# A nanobody against a bacterial acylphosphatase

The site considered here, on a bacterial acylphosphatase, poses a mixed chemical problem. A loop presents a phenylalanine and exposed backbone amides amid several positively charged side chains, so a binder must cover nonpolar surface while finding partners for the polar groups it buries. All structures and outcomes described here are model predictions, and none has been checked by experiment.

The target sequence is: MKGVHLRIGGKVQGVFFRAFTRDLANSLGICGFVQNEPDGSVTVEAEGPAERIQSFIEGLRTGPPRAKVMTFALEEQPEKGYVGFELRR

The starting nanobody is: QVQLVESGGGLVQAGGSLRLSCAASGRTDSIIISGWFRQAPGKEREFVAVVERIGGSTDYAHSVKGRFTISRDNAKNTVYLQMNSLKPEDTAVYYCAVEAPDDDGIAVEYWGQGTQVTVSS

Here is the predicted structure of the unmutated complex.
Amino acid sequence: MKGVHLRIGGKVQGVFFRAFTRDLANSLGICGFVQNEPDGSVTVEAEGPAERIQSFIEGLRTGPPRAKVMTFALEEQPEKGYVGFELRR
Amino acid sequence: QVQLVESGGGLVQAGGSLRLSCAASGRTDSIIISGWFRQAPGKEREFVAVVERIGGSTDYAHSVKGRFTISRDNAKNTVYLQMNSLKPEDTAVYYCAVEAPDDDGIAVEYWGQGTQVTVSS
């Protein structure tokens, strides 16, 4: 199990980024959350098997069709015990 | 706040066509982007098509390009999905969604309840 914290910038709000993220997480069995930030960025925390987390990260670097991911900050973190994948604000 | 109501689903034979409608009400002038998603039995929900409110740019899932067309009628606050050359694998509940700012100005998603499309072979 691996945990990550992501801060994603660019054209990432108003493009269904959070819906894309939740659908990807559910398809990979990833737990955590995604959240829009007031500065226009998106925060994601995710935990799951390391190989599934790597696939999740690669998918988020691309994003949904109208997104333009310009910055992608990744930090490893300890598991927090998330259950399911939540859309926060 | 935005409310969405889908209509136009039904049973159709393979090769046929359907047009889905998504009527929006509430604060519709703040909508940023509109889209269609679908969820087939036993599968995760997938993106189908989107249209930006300003500029009208569109994108489609690879599985529907050339067969489906998303469009908007701004006067009616309605988004359409024209589905042609339907296949059994298009069978799903189709959801309309929009992204629009909430009371705090943060973009949030609003979803319809879905409309069933069933394509028989």

Both chains are numbered sequentially, without an antibody numbering scheme. At the outset, the binder's Ile33, Phe37, Val50, Ala97 and Glu109 surround the target's Phe16, while acidic binder residues pair with the target's Lys11, Arg66 and Arg89. Each step modifies the working design, meaning the best found so far, and is compared with it.

## CDR3 and CDR1 along the target loop

The predicted consequence of A107I is stronger binding. In CDR3, Ala107 forms backbone hydrogen bonds to the target's Arg18 and Asn36. Isoleucine keeps these and extends to the target's Gln13 and Gly14, while the binder's Ile106 settles against target Arg89 and its Glu109 loses contact with target Phe16. The larger nonpolar side chain probably fills space that alanine leaves open. A107I enters the working design.

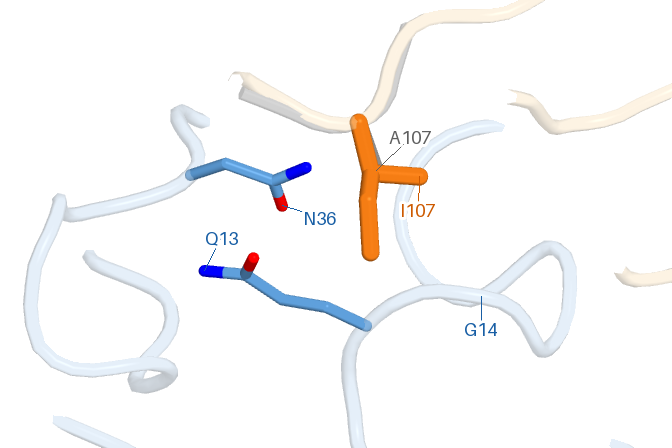
A107I beside the target's Gln13, Gly14 and Asn36, with the old side chain gray, the new one orange and target residues blue, as in all close-ups. In every panel, a dashed line is a polar contact in that particular model; a bond that most other predictions lack is treated as absent in the text.

With I33Y+I107S+V108W introduced, predicted affinity falls sharply. No reliable bound structure emerges, so only the former contacts are known: Ile33 lies against the target's Val15, Phe16 and Arg66, Ile107 covers its Gln13 and Gly14, and Val108 grazes its Arg18 and Arg89. Crowding by the aromatic rings and loss of the isoleucine packing are both plausible causes.

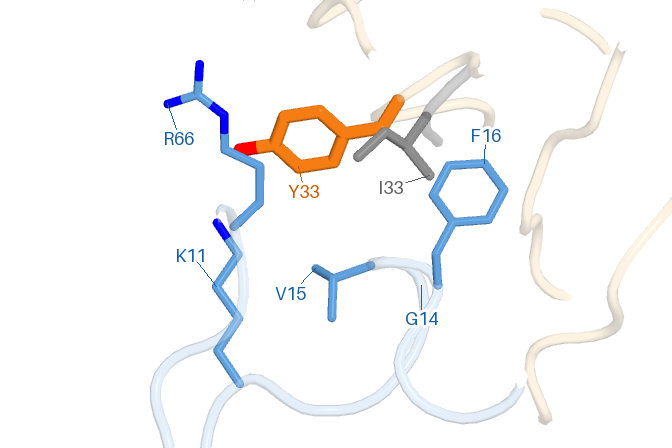
I33Y with the target's Lys11, Gly14, Val15, Phe16 and Arg66.

I33V+V98W+E109Q is expected to weaken the complex greatly. The shorter Val33 still reaches target Phe16 but no longer Val15 or Arg66, and Trp98 makes as little contact with Phe16 as valine does. Neutral Gln109 gives up the glutamate's packing and backbone hydrogen bond at target Ala19. Losses in both CDR1 and CDR3 may contribute.

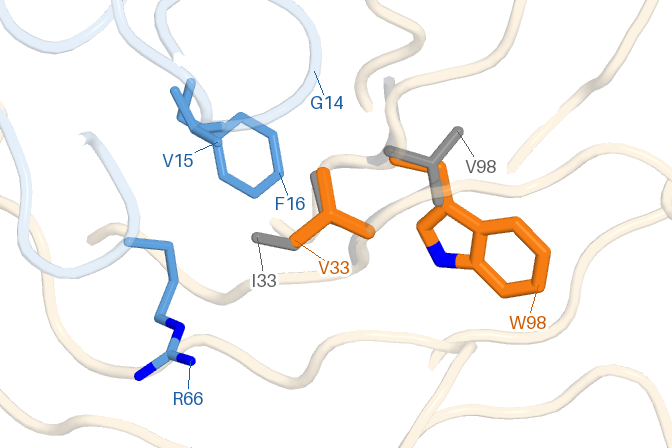
I33V and V98W with the target's Gly14, Val15, Phe16 and Arg66.

## The charged rim and the Phe16 pocket

In brief, the prediction for D59K+D102G+E109I is much worse. In CDR2, Lys59 still rests on the target's Pro65 and Arg66, but a like charge now replaces the salt bridge to that arginine. Gly102 loses the bridge to target Arg89, and Ile109 touches target Ala19 without bonding to its backbone. Removing so much negative charge probably suits this basic surface poorly.

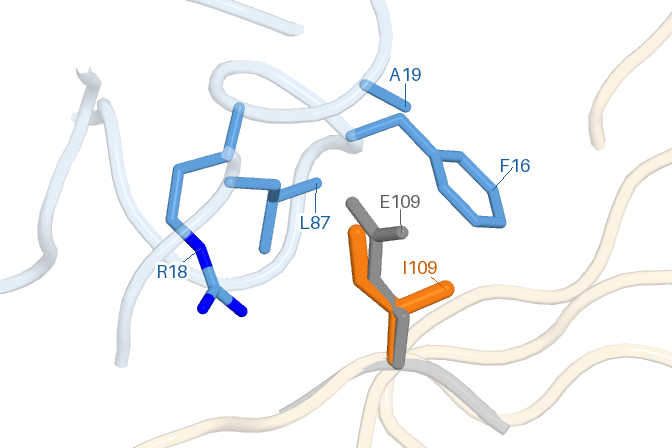
E109I with the target's Phe16, Arg18, Ala19 and Leu87.

The calculations indicate that S34E+D59G+E99K strongly disfavors complex formation. They give no dependable pose. In the working design, Glu99 of CDR3 accepts hydrogen bonds from the backbone of the target's Gly14, Val15 and Phe16 and pairs with its Arg18, roles that lysine cannot fill. The variant also removes Asp59's salt bridge and puts a charge at binder position 34, near target Phe16, so the cause cannot be assigned to one substitution.

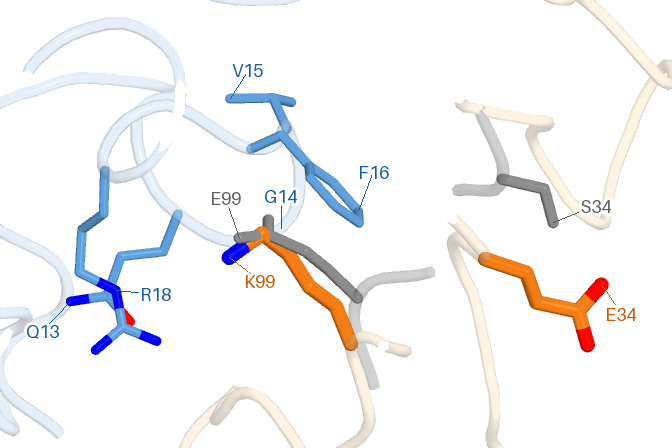
E99K and S34E with the target's Gln13, Gly14, Val15, Phe16 and Arg18.

G35A leaves predicted binding essentially preserved. Gly35 in CDR1 scarcely reaches the target's Phe16, whereas the methyl group of alanine packs against it. The pocket seems to have room for this addition without rewarding it, and the working design stays unchanged.

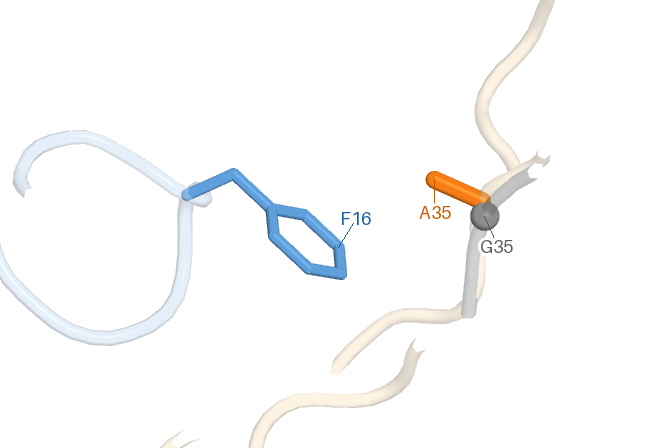
G35A beside the target's Phe16.

When I33N+S57T+D102Y is introduced, modelled affinity falls. Asn33 keeps contact with target Phe16 and bonds to the backbone of Gly14, but loses the packing on Val15 and Arg66. The binder's Glu99 meanwhile loses its own bond to Gly14, so one polar contact merely replaces another. Thr57 gains packing on target Arg66 and the binder's Trp111 on target Ala19, while Tyr102 forfeits the bridge to target Arg89.

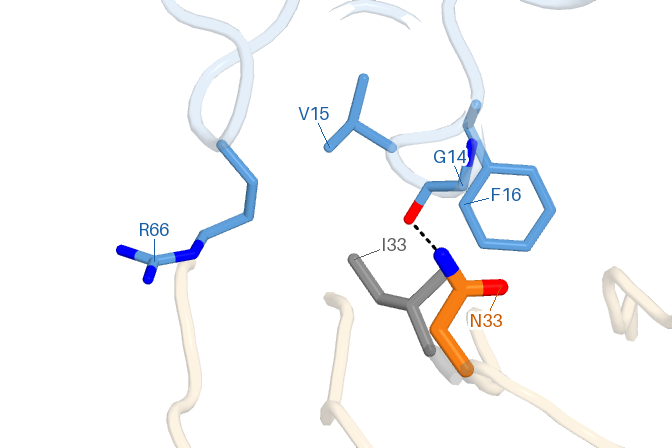
I33N with the target's Gly14, Val15, Phe16 and Arg66.

## The carboxylates of CDR3

V98I+E99S+E109I is expected to destabilize the complex severely. Ser99 touches target Gly14 but lacks the glutamate's backbone hydrogen bonds and its bridge to Arg18, presumably being too short as well as uncharged. Ile109 packs on the target's Phe16 and Ala19 at the cost of the hydrogen bond to Ala19, and Ile98 remains peripheral. The binder's Ile107 also withdraws from the target's Gln13 and Gly14.

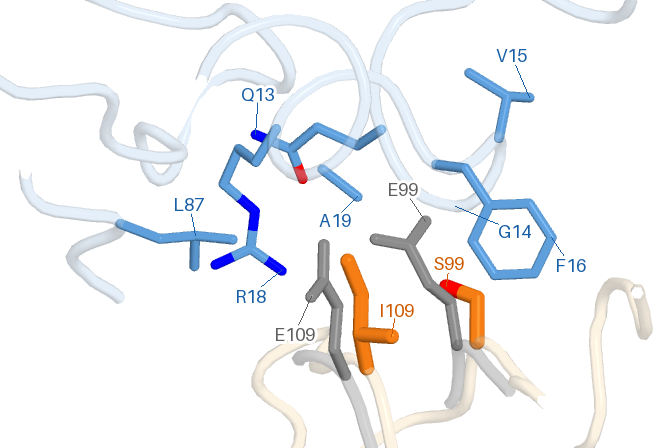
E99S and E109I with the target loop from Gln13 to Phe16, and Arg18, Ala19 and Leu87.

The computed verdict on E99N+D102L+D104N is far worse. Asn99 retains hydrogen bonds to the backbone of the target's Val15 and Phe16, but loses those to Gly14 and the pairing with Arg18. Neither Leu102 nor Asn104 can form a salt bridge with target Arg89, against which the binder's Val108 now packs in place of Ile106. Partial hydrogen bonding apparently cannot offset these combined losses of charge.

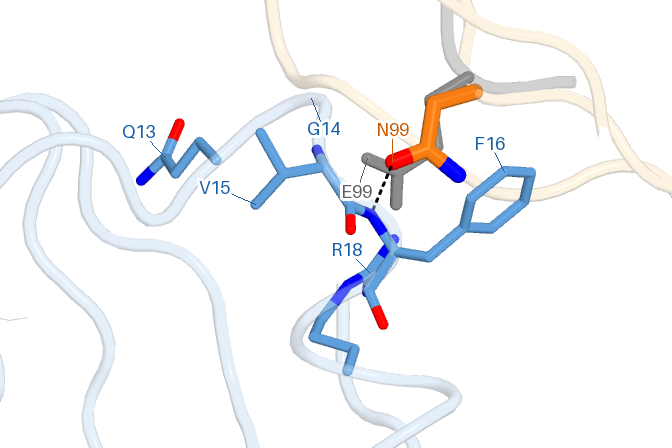
E99N with the target's Gln13, Gly14, Val15, Phe16 and Arg18.

According to the calculations, E109K strongly disfavors the complex. No credible binding mode is found, and here a single substitution is responsible. Glu109 accepts a hydrogen bond from the backbone of target Ala19, near the start of a helix and next to Arg18. Such a site generally welcomes negative charge, whereas lysine cannot accept the bond and is probably repelled.

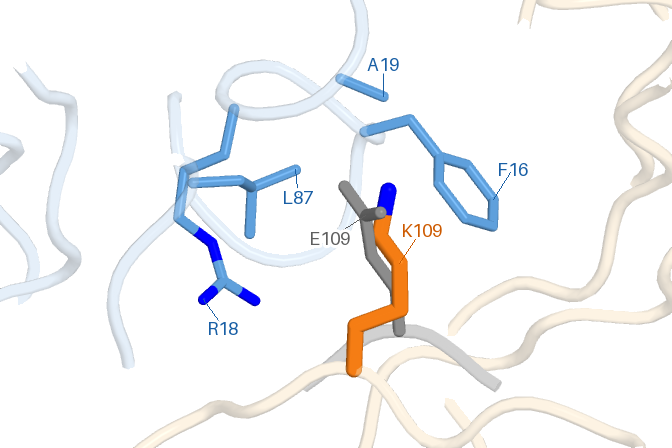
E109K with the target's Phe16, Arg18, Ala19 and Leu87.

## CDR1 and CDR2 around Arg66

The predicted result of I33F+D59P+V98T is greatly weakened binding. The variant has no well-defined pose. Phenylalanine may be too bulky for Ile33's place among the target's Val15, Phe16 and Arg66, while Pro59 removes the salt bridge to Arg66 and could distort the binder's strand. Val98 has little target contact to lose.

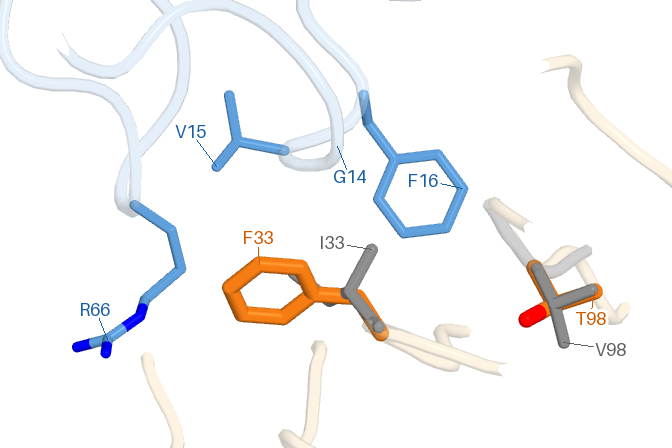
I33F and V98T with the target's Gly14, Val15, Phe16 and Arg66.

With I33N+D59Q+E99G in place, computed affinity drops steeply. Again the complex cannot be modelled with confidence. The substitutions remove the binder's nonpolar side chain at 33, its charge opposite target Arg66 and its carboxylate against the target loop. Since Asn33 appears earlier in a variant that keeps a pose, it is unlikely to explain this outcome alone.

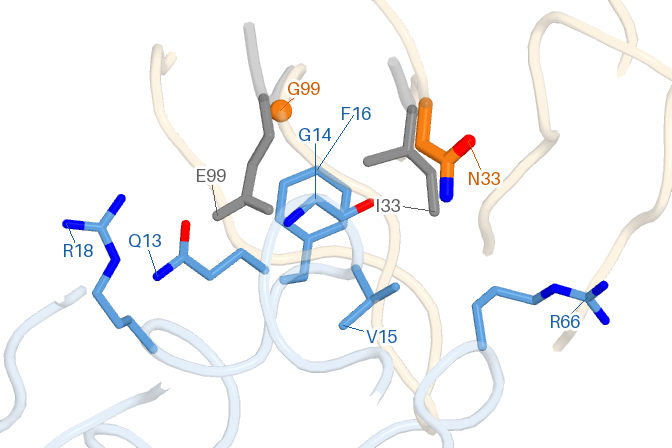
E99G and I33N, laid onto the earlier design's pose, with the target loop from Gln13 to Phe16, and Arg18 and Arg66.

## The flanks of the site, from Arg18 to Arg89

I54V+T58K+E109D is expected to strengthen the complex. The shorter Asp109 exchanges the glutamate's contacts at target Ala19 for a salt bridge with target Arg18, and the binder's Arg45 no longer lies close to the like charge of target Arg22. In CDR2, position 54 makes no lasting contact and position 58 only brushes target Arg66, both before and after. The new bridge is a plausible source of the gain, although it is not isolated. All three substitutions are carried forward.

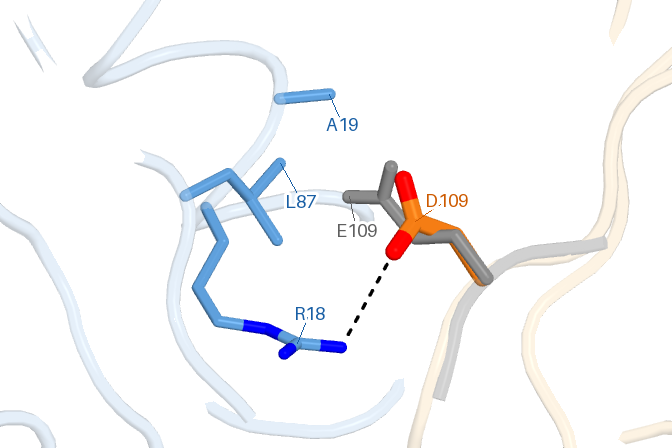
E109D with the target's Arg18, Ala19 and Leu87.

In a word, the prediction for I107V is neutral. Valine loses the packing on target Gln13 but keeps the backbone hydrogen bonds to the target's Arg18 and Asn36. The Gln13 contact thus appears dispensable here, and the earlier gain over alanine may partly reflect how a β-branched residue shapes the backbone. The working design keeps Ile107.

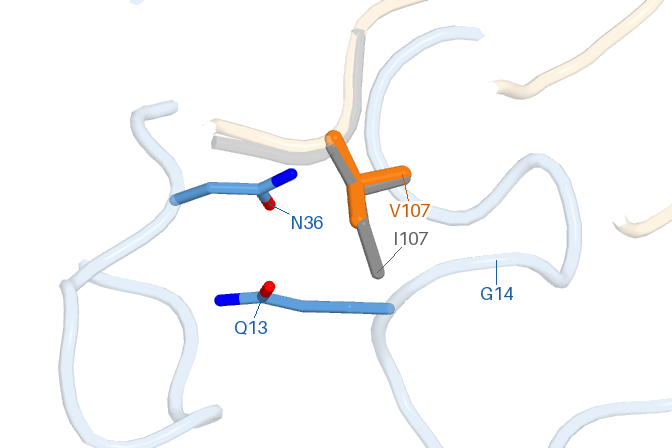
I107V with the target's Gln13, Gly14 and Asn36.

The calculations suggest that I33W+D104E+V108Q heavily disfavors binding. They yield no trustworthy structure. As with tyrosine and phenylalanine, the ring at binder position 33 may not fit beside target Phe16. However, Glu104 also lengthens the side chain that pairs with target Arg89, and Gln108 makes a marginal contact position polar, so crowding remains an inference.

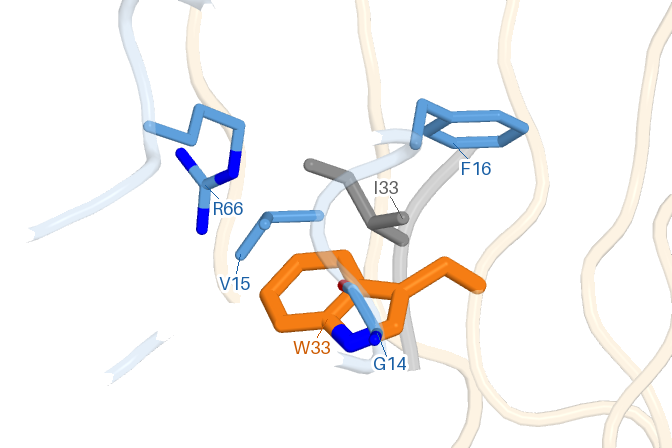
I33W with the target's Gly14, Val15, Phe16 and Arg66.

The modelled consequence of G35A+S57G+D102Y is stronger binding. Ala35 packs on target Phe16, Gly57 stays as marginal to target Arg66 as serine, and Tyr102 gives up the salt bridge to target Arg89. The binder's Arg45 also returns to the vicinity of target Arg22. These contacts do not readily explain the gain, particularly as G35A alone is neutral in an earlier background. All three substitutions are retained.

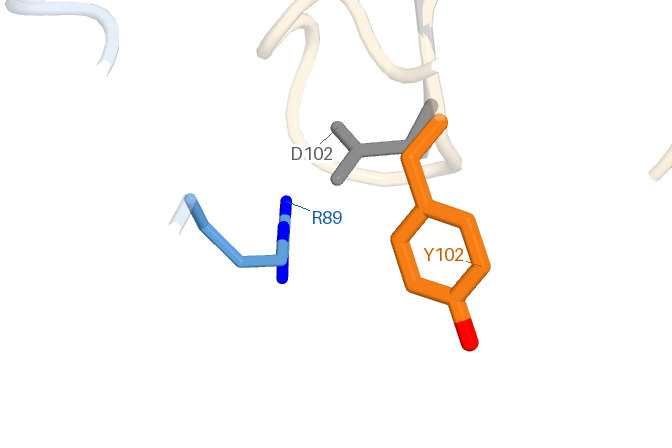
D102Y with the target's Arg89.

## The complete interface

The best design overall carries G35A+I54V+S57G+T58K+D102Y+A107I+E109D. It is predicted to bind far better than the starting nanobody, with a confidently modelled interface.

Its sequence is: QVQLVESGGGLVQAGGSLRLSCAASGRTDSIIISAWFRQAPGKEREFVAVVERVGGGKDYAHSVKGRFTISRDNAKNTVYLQMNSLKPEDTAVYYCAVEAPYDDGIIVDYWGQGTQVTVSS

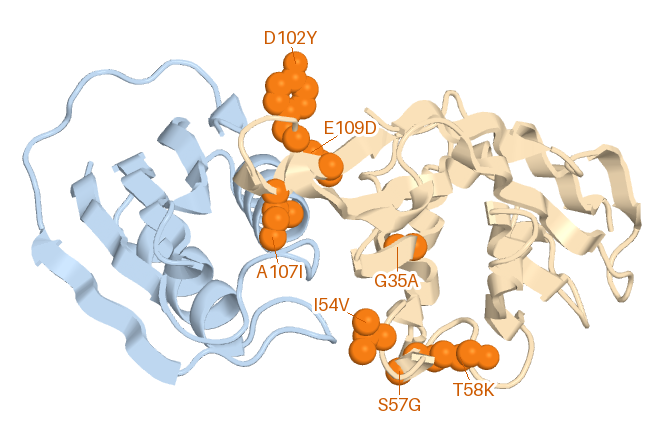
The whole final complex, with the target pale blue, the binder pale orange and side chains that differ from the start shown as orange spheres.

The predictions favor a nonpolar pocket for the target's Phe16, formed by the binder's Ile33, Ala35, Phe37, Val50 and Ala97, beside a Glu99 that binds the target loop's backbone and Arg18. Binder position 107 is best served by isoleucine or valine, with its backbone bonded to the target's Arg18 and Asn36.

Around this core they favor acidic binder residues: Glu52 and Asp59 facing target Arg66, Asp104 facing target Arg89, and an acid at 109 near target Arg18. Aspartate occupies 109 in the best design, although its salt bridge is not evident in the final model. Not every charge is needed, since Asp102 can be given up.

The clearest thing to avoid is lysine at binder position 109. The predictions also count against aromatic, smaller or polar replacements for Ile33, and against losing the carboxylates at 59, 99, 104 or 109. Every such variant fares worse, but apart from E109K each carries other substitutions, so the individual costs remain uncertain.